# Side chains at the interface of a minibinder and cysteine dioxygenase

The target was cysteine dioxygenase from Bacillus subtilis: MELYECIQDIFGGLKNPSVKDLATSLKQIPNAAKLSQPYIKEPDQYAYGRNAIYRNNELEIIVINIPPNKETTVHDHGQSIGCAMVLEGKLLNSIYRSTGEHAELSNSYFVHEGECLISTKGLIHKMSNPTSERMVSLHVYSPPLEDMTVFEEQKEVLENS

The starting design was a 71-residue minibinder: NILERMAEKFMEFMLMILRKLGLEEPFREELQELYREVEEAAKTSRNVEEFKRKKREIHKKFIRLIREYLV

The predicted pose of the binder on its target:
Amino acid sequence: MELYECIQDIFGGLKNPSVKDLATSLKQIPNAAKLSQPYIKEPDQYAYGRNAIYRNNELEIIVINIPPNKETTVHDHGQSIGCAMVLEGKLLNSIYRSTGEHAELSNSYFVHEGECLISTKGLIHKMSNPTSERMVSLHVYSPPLEDMTVFEEQKEVLENS
Amino acid sequence: NILERMAEKFMEFMLMILRKLGLEEPFREELQELYREVEEAAKTSRNVEEFKRKKREIHKKFIRLIREYLV
């Protein structure tokens, strides 16, 4: 079965999905890593590869390829919620708290192959690959991405007290 | 002065983001246009609050420039 057929079957009828619905739907894709291979873009001169592969009125699906030692910006997803499933490698997900135009790191955790990360509405995060192997992930956002904010990372002062 | 320092930090922020995304080269001229807007805002604003309002609008322009590269 081809990836687009799976996506259409699993996602095409979703209406106003929750983050749990998105995660459940991603996990239903059989052999997702194998089926996604033709859609993985090389980053070339960009920080990471990005291939938006499916869109309807309710959602958008993107394949992401983050090479070793690369990362996204610190950002939110505007009005959208999201879920990303790691297909290859592992991803460091860093959660931030807003201080206005700045964001302060709250915590970080790894997302492993077959696992998902969840972006609730307004969640601020950064995705990074501190490993020596590429990280490939399949992302779904509902509604499709439109209005995002990028934050300046706030550095902690090392000289407390 | 304070507005000039705020403008410099914002310009550094925009450059840092473009470098992080690998977009510095393709967006060099657009960044220079945004720099002109930030510098003009710092020169013409009478106080911090007026500058912040203008900065928010420039920030929106910057996000629109790069949104196809965000995830």

The binder had three helices and a short C-terminal tail. Its last residue, Val71, sat in a pocket lined by target Tyr48, Ile64, His139 and Tyr141. Binder Phe13, Ile17, Ile63 and Leu70 gathered around Val150 on a target loop, while binder Leu21, Leu23 and Tyr69 met the target loop spanning Tyr46 to Tyr48. Salt bridges joined binder Lys20 to target Glu71 and binder Lys55 to target Glu101.

All structures and outcomes here are predictions, with no binding experiments behind them. Each design was built on and compared with the current lead, initially the starting design.

## The pocket and its neighbouring loops

The first design, Lys20Leu/Ile63Trp/Val71Ala, underperformed the start by a wide margin in silico. It could not be placed reliably on the target, so its new contacts were unknown. Leucine at position 20 of helix 1 lacked the charge that had paired with target Glu71. Tryptophan brought a bulky ring to helix 3, where isoleucine had touched target Val150, and alanine offered less than valine to fill the pocket. Any of these could have contributed.

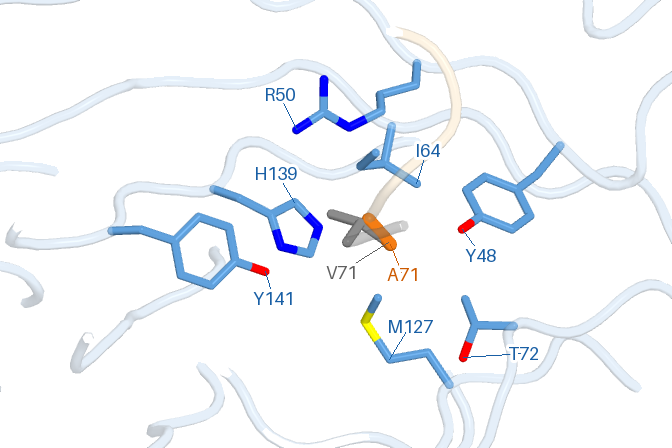
Val71Ala among target Tyr48, Ile64, His139 and Tyr141, with the old side chain in gray, the new one in orange and target residues in blue. These views use one predicted model apiece and draw its polar contacts as dashes; the text goes by what most predictions agree on, which may be fewer bonds.

Pro26Lys/Lys52Thr probably underperformed the current lead and was set aside. Neither original residue had a persistent contact with the target. The new Lys26, in helix 2, lay against target Tyr46, while Thr52 in helix 3 still had no regular partner. Lysine's long aliphatic stem can rest comfortably on an aromatic ring, so the contacts did not explain the likely decline.

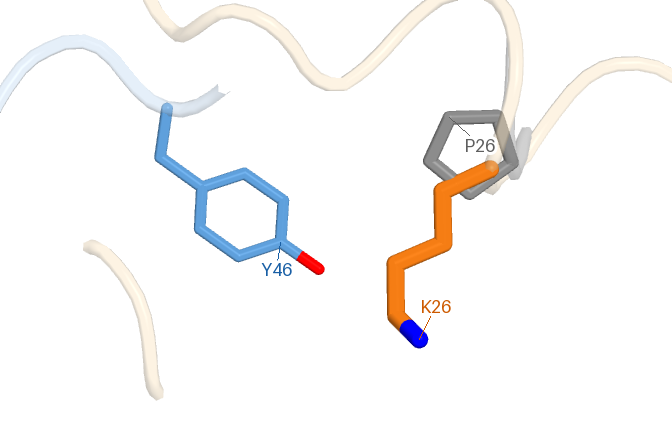
Pro26Lys beside target Tyr46.

With Ile63Trp alone, the binder underperformed severely in silico, and again no trustworthy bound arrangement emerged. The original isoleucine had shared target Val150 with several other binder side chains, and an indole ring was plausibly too large for that cluster. This substitution was enough to cause a large loss, although that did not show its earlier companions to be harmless.

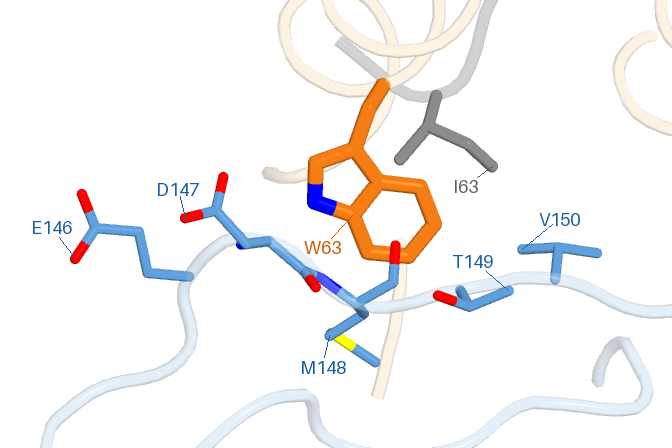
Ile63Trp next to the target loop from Glu146 to Val150.

## The C-terminal tail and helix 2

The double substitution Leu70Glu/Val71Thr underperformed the current lead, still the starting design. Leu70 had rested on target Met148 and Val150. Glu70 kept Met148 but left Val150, reaching target Thr72 and His75 and hydrogen bonding to Tyr48 and Thr73. Thr71 stayed against target Ile64, His139 and Tyr141 and formed hydrogen bonds to Tyr48 and Arg50.

Elsewhere, binder Lys9 gained a salt bridge to target Glu152, while binder Leu21 lost its contact with target Tyr48. The added polar interactions did not yield a better design. Burying a hydroxyl where valine had a methyl group may have been costly, but this design could not separate the two substitutions.

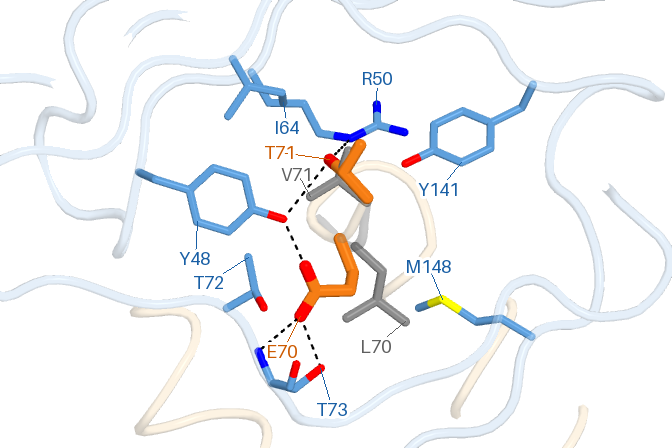
Leu70Glu and Val71Thr with target Tyr48, Arg50, Ile64, Thr73, Tyr141 and Met148.

Tyr69Ile performed on a par with the current lead and was not adopted. Like tyrosine, isoleucine leaned on target Tyr46 and used its backbone to hydrogen bond with target Tyr48. It also packed against that ring, and binder Arg67 gained a hydrogen bond to the backbone of target Glu146. This tail position apparently needed neither an aromatic ring nor a hydroxyl.

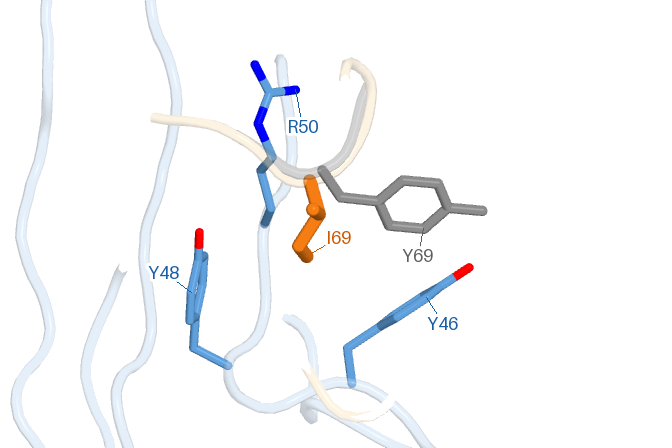
Tyr69Ile near target Tyr46, Tyr48 and Arg50.

Next came Lys9Arg/Glu29Pro/Glu68Gly, which slightly outperformed the start in silico and became the current lead. In helix 1, Lys9 had made no lasting target contact, and Arg9 only grazed target His102 and Val157. Position 29 in helix 2 stayed out of the interface. In the tail, Glu68 had merely brushed target Arg50, whereas Gly68 formed a backbone hydrogen bond to it. Glycine allows backbone angles that other residues disfavor and may have helped the tail settle, but the small gain belonged to the three substitutions together.

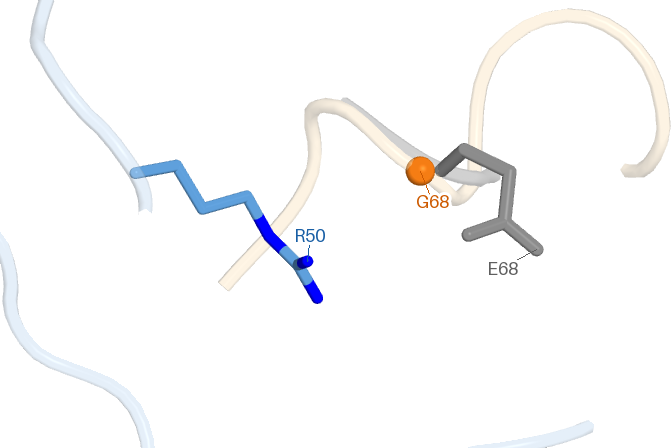
Glu68Gly beside target Arg50.

Adding Gln32Glu made no appreciable difference, and the current lead stood. Neither the amide nor the acid at this helix 2 position engaged the target consistently. Binder Ile63 picked up target Met148 while binder Leu21 let go of target Tyr48, with no evident net effect.

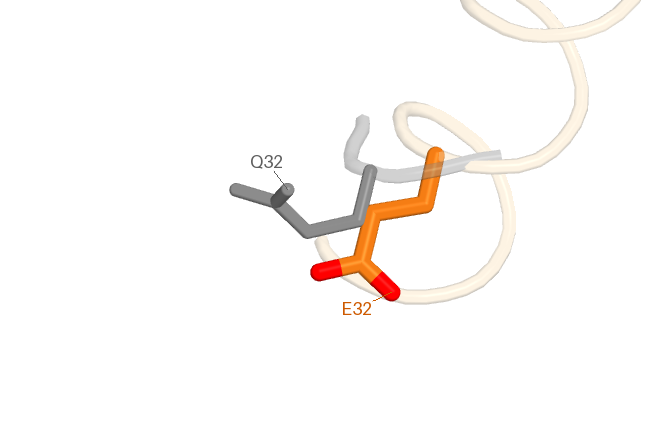
Gln32Glu, with no target residue near enough to be drawn.

## Helices 1 and 2 and the terminal residue

Phe13Met/Val71Ile greatly underperformed the current lead in silico. Phe13 in helix 1 had spanned target Val150, Phe151 and Glu152, but methionine made only glancing contact with Glu152. In the pocket, Ile71 kept target Tyr48 and Ile64 and exchanged packing against His139 and Tyr141 for Thr72 and Met127. Binder Ile17 also lost target Thr73, and binder Leu70 lost target Val150. With two regions altered, this design alone could not locate the cause.

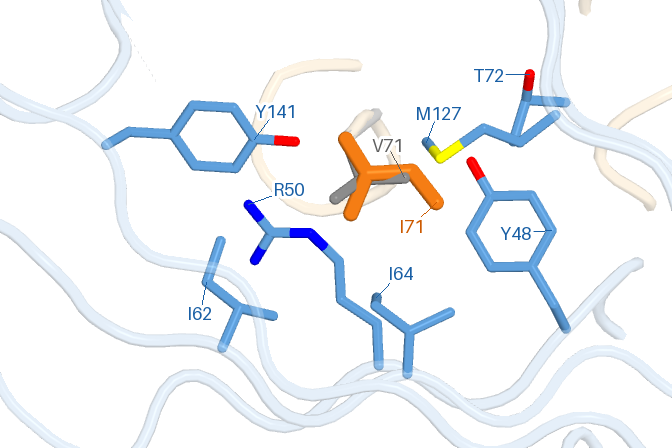
Val71Ile among target Tyr48, Ile62, Ile64, Thr72, Met127 and Tyr141.

Phe13Met by itself also underperformed by a large margin. Methionine scarcely reached target Val150 and Glu152 and no longer met Phe151. The disturbance spread: binder Ile63 and Leu70 both came away from target Val150, and binder Ile17 from target Thr73. New hydrogen bonds, including one from binder Arg9 to target His102, did not compensate. The broad, rigid phenyl ring seemed to organize the surrounding packing in a way that a flexible hydrophobic chain could not.

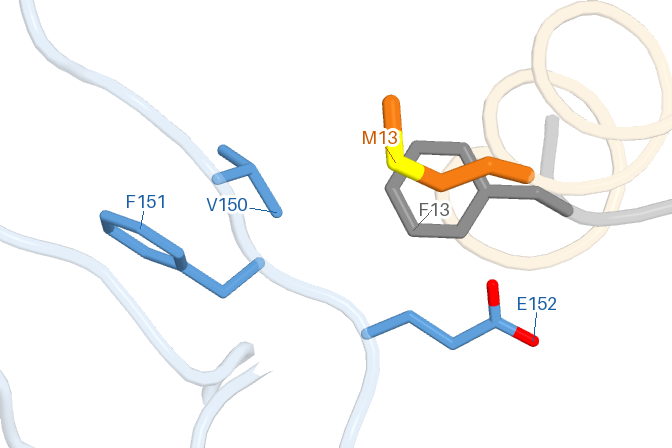
Phe13Met facing target Val150, Phe151 and Glu152.

The pair Pro26Lys/Glu37Asp, both in helix 2, outperformed the current lead in silico and replaced it. Lys26 lightly touched target Tyr46, where proline had made no sustained contact. Position 37 remained outside the interface, and binder Lys20 lost its packing against target Thr73. These contacts did not account for the gain. Pro26Lys had also appeared in a design that probably underperformed, so its companion substitution or the changed background may have mattered.

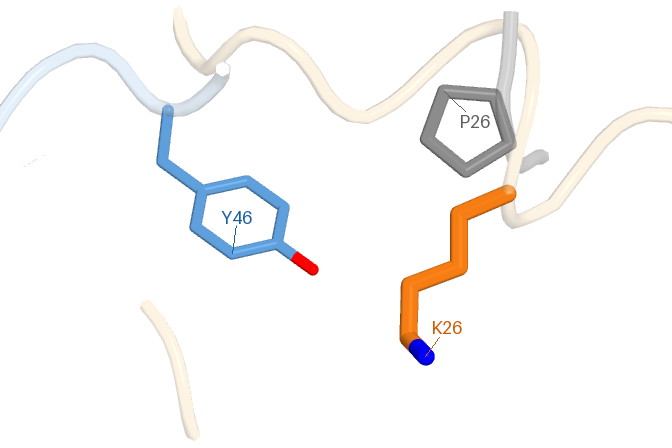
Pro26Lys and the nearby target Tyr46.

Met14Leu narrowly outperformed that design and was carried forward in the current lead. Neither residue at this helix 1 position held a contact with the target, although binder His59 in helix 3 now packed against target Val150. Leucine favors helices and is less flexible than methionine, so it may have acted indirectly by steadying the binder next to Phe13.

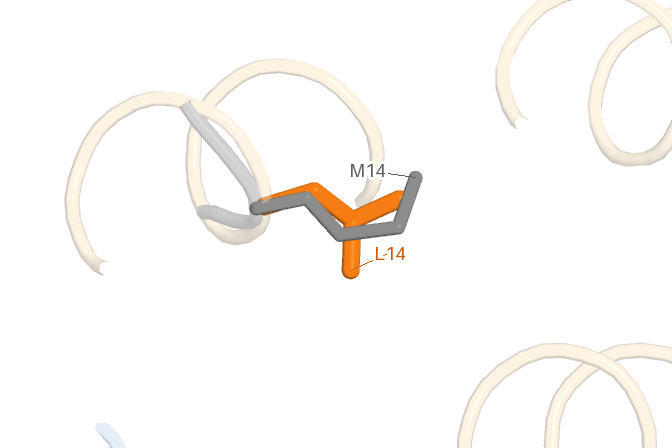
Met14Leu, with no target residue within drawing distance.

## Helix 3 and the tail

On its own, Leu70Glu roughly matched the current lead in silico and was not kept. Glutamate again left target Val150, retained Met148 and the backbone hydrogen bond to Arg50, and hydrogen bonded to Tyr48 and Thr73. Binder Arg67 gained a salt bridge to target Asp147, while binder His59 shifted from target Val150 to Thr149. Polar gains appeared to balance lost packing. This cast suspicion on Val71Thr in the earlier pair, though the backgrounds differed.

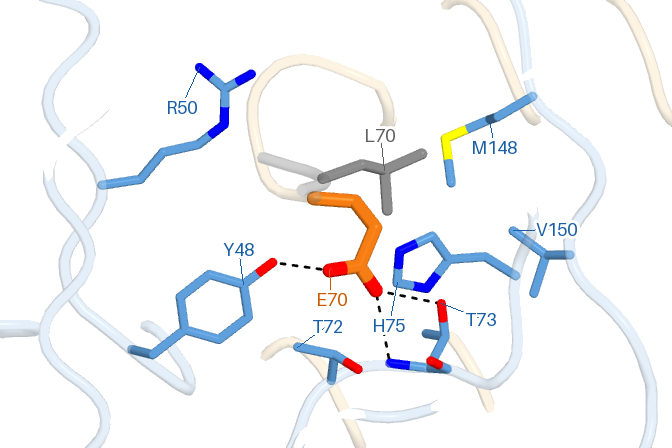
Leu70Glu with target Tyr48, Arg50, Thr73, His75, Met148 and Val150.

The design carrying Lys55Tyr/Gly68Glu underperformed the current lead. Lys55 in helix 3 had packed against target Glu101 and formed a salt bridge with it, whereas the uncharged tyrosine hardly touched it. Glu68 preserved the backbone hydrogen bond to target Arg50, showing that this bond did not require glycine. Binder Arg67, however, lost its hydrogen bond to the backbone of target Glu146. The missing charge pair was a plausible cause, but neither substitution was tested alone.

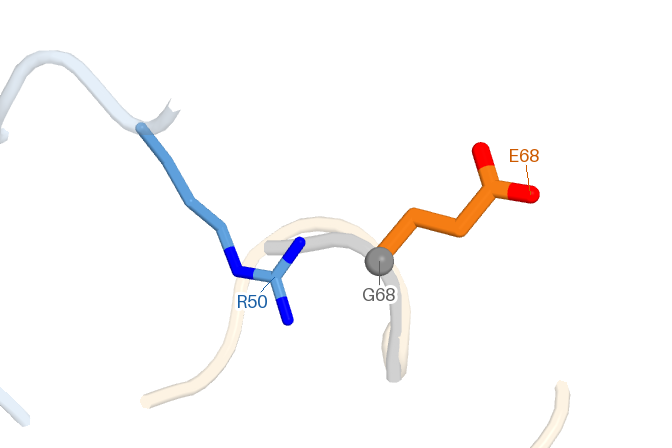
Gly68Glu next to target Arg50.

Val71Ile alone came out about level with the current lead, so valine stayed. Isoleucine kept valine's pocket contacts and its backbone hydrogen bonds to target His77 and Tyr141, and also reached target Ile62, Thr72 and Met127. Meanwhile, binder His59 lost its hold on target Val150. The pocket seemed to accept the extra carbon without net benefit, consistent with Phe13Met having driven the loss when the two were combined.

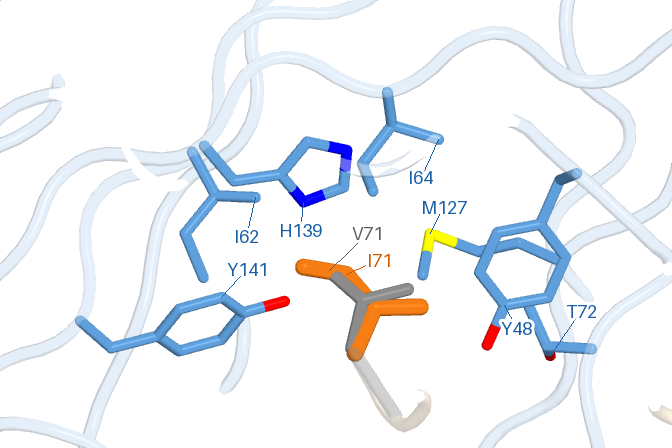
Val71Ile surrounded by target Tyr48, Ile62, Ile64, Thr72, Met127, His139 and Tyr141.

## The whole interface

The best design carried Lys9Arg/Met14Leu/Pro26Lys/Glu29Pro/Glu37Asp/Glu68Gly. It far outperformed the start in silico, and its interface was predicted with confidence.

Its sequence was: NILERMAERFMEFLLMILRKLGLEEKFRPELQELYRDVEEAAKTSRNVEEFKRKKREIHKKFIRLIRGYLV

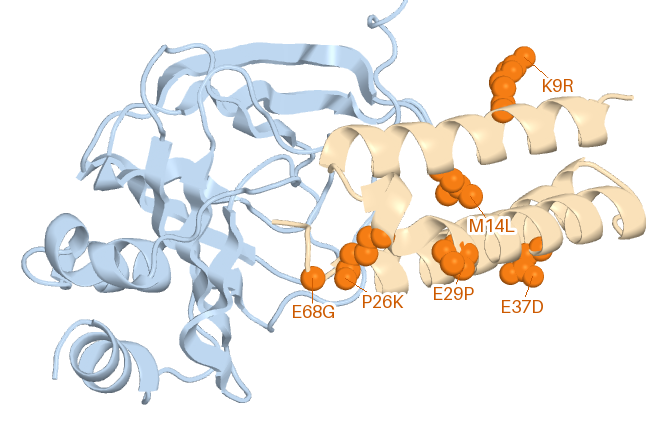
The final complex, with the target in pale blue, the binder in pale orange and side chains that differ from the start as orange spheres.

The predictions favored a binder that packed closely around target Val150, with an aromatic phenylalanine at binder position 13 and a compact aliphatic residue at 63, supported by Ile17 and His59. They also favored a tail that hydrogen bonded through its backbone to target Tyr48, Arg50, His77 and Tyr141 and ended in valine or isoleucine. Binder position 69 accepted tyrosine or isoleucine, and position 70 accepted leucine or glutamate. The best design kept Lys20 and Lys55 opposite target Glu71 and Glu101, though neither lysine was varied alone.

The clearest substitutions to avoid were Phe13Met and Ile63Trp. A smaller or polar residue at 71 and the loss of either salt bridge were suspect, but only from combined substitutions. The predicted gains came from designs that left the main contact residues intact and changed positions at the edge of the interface or outside it.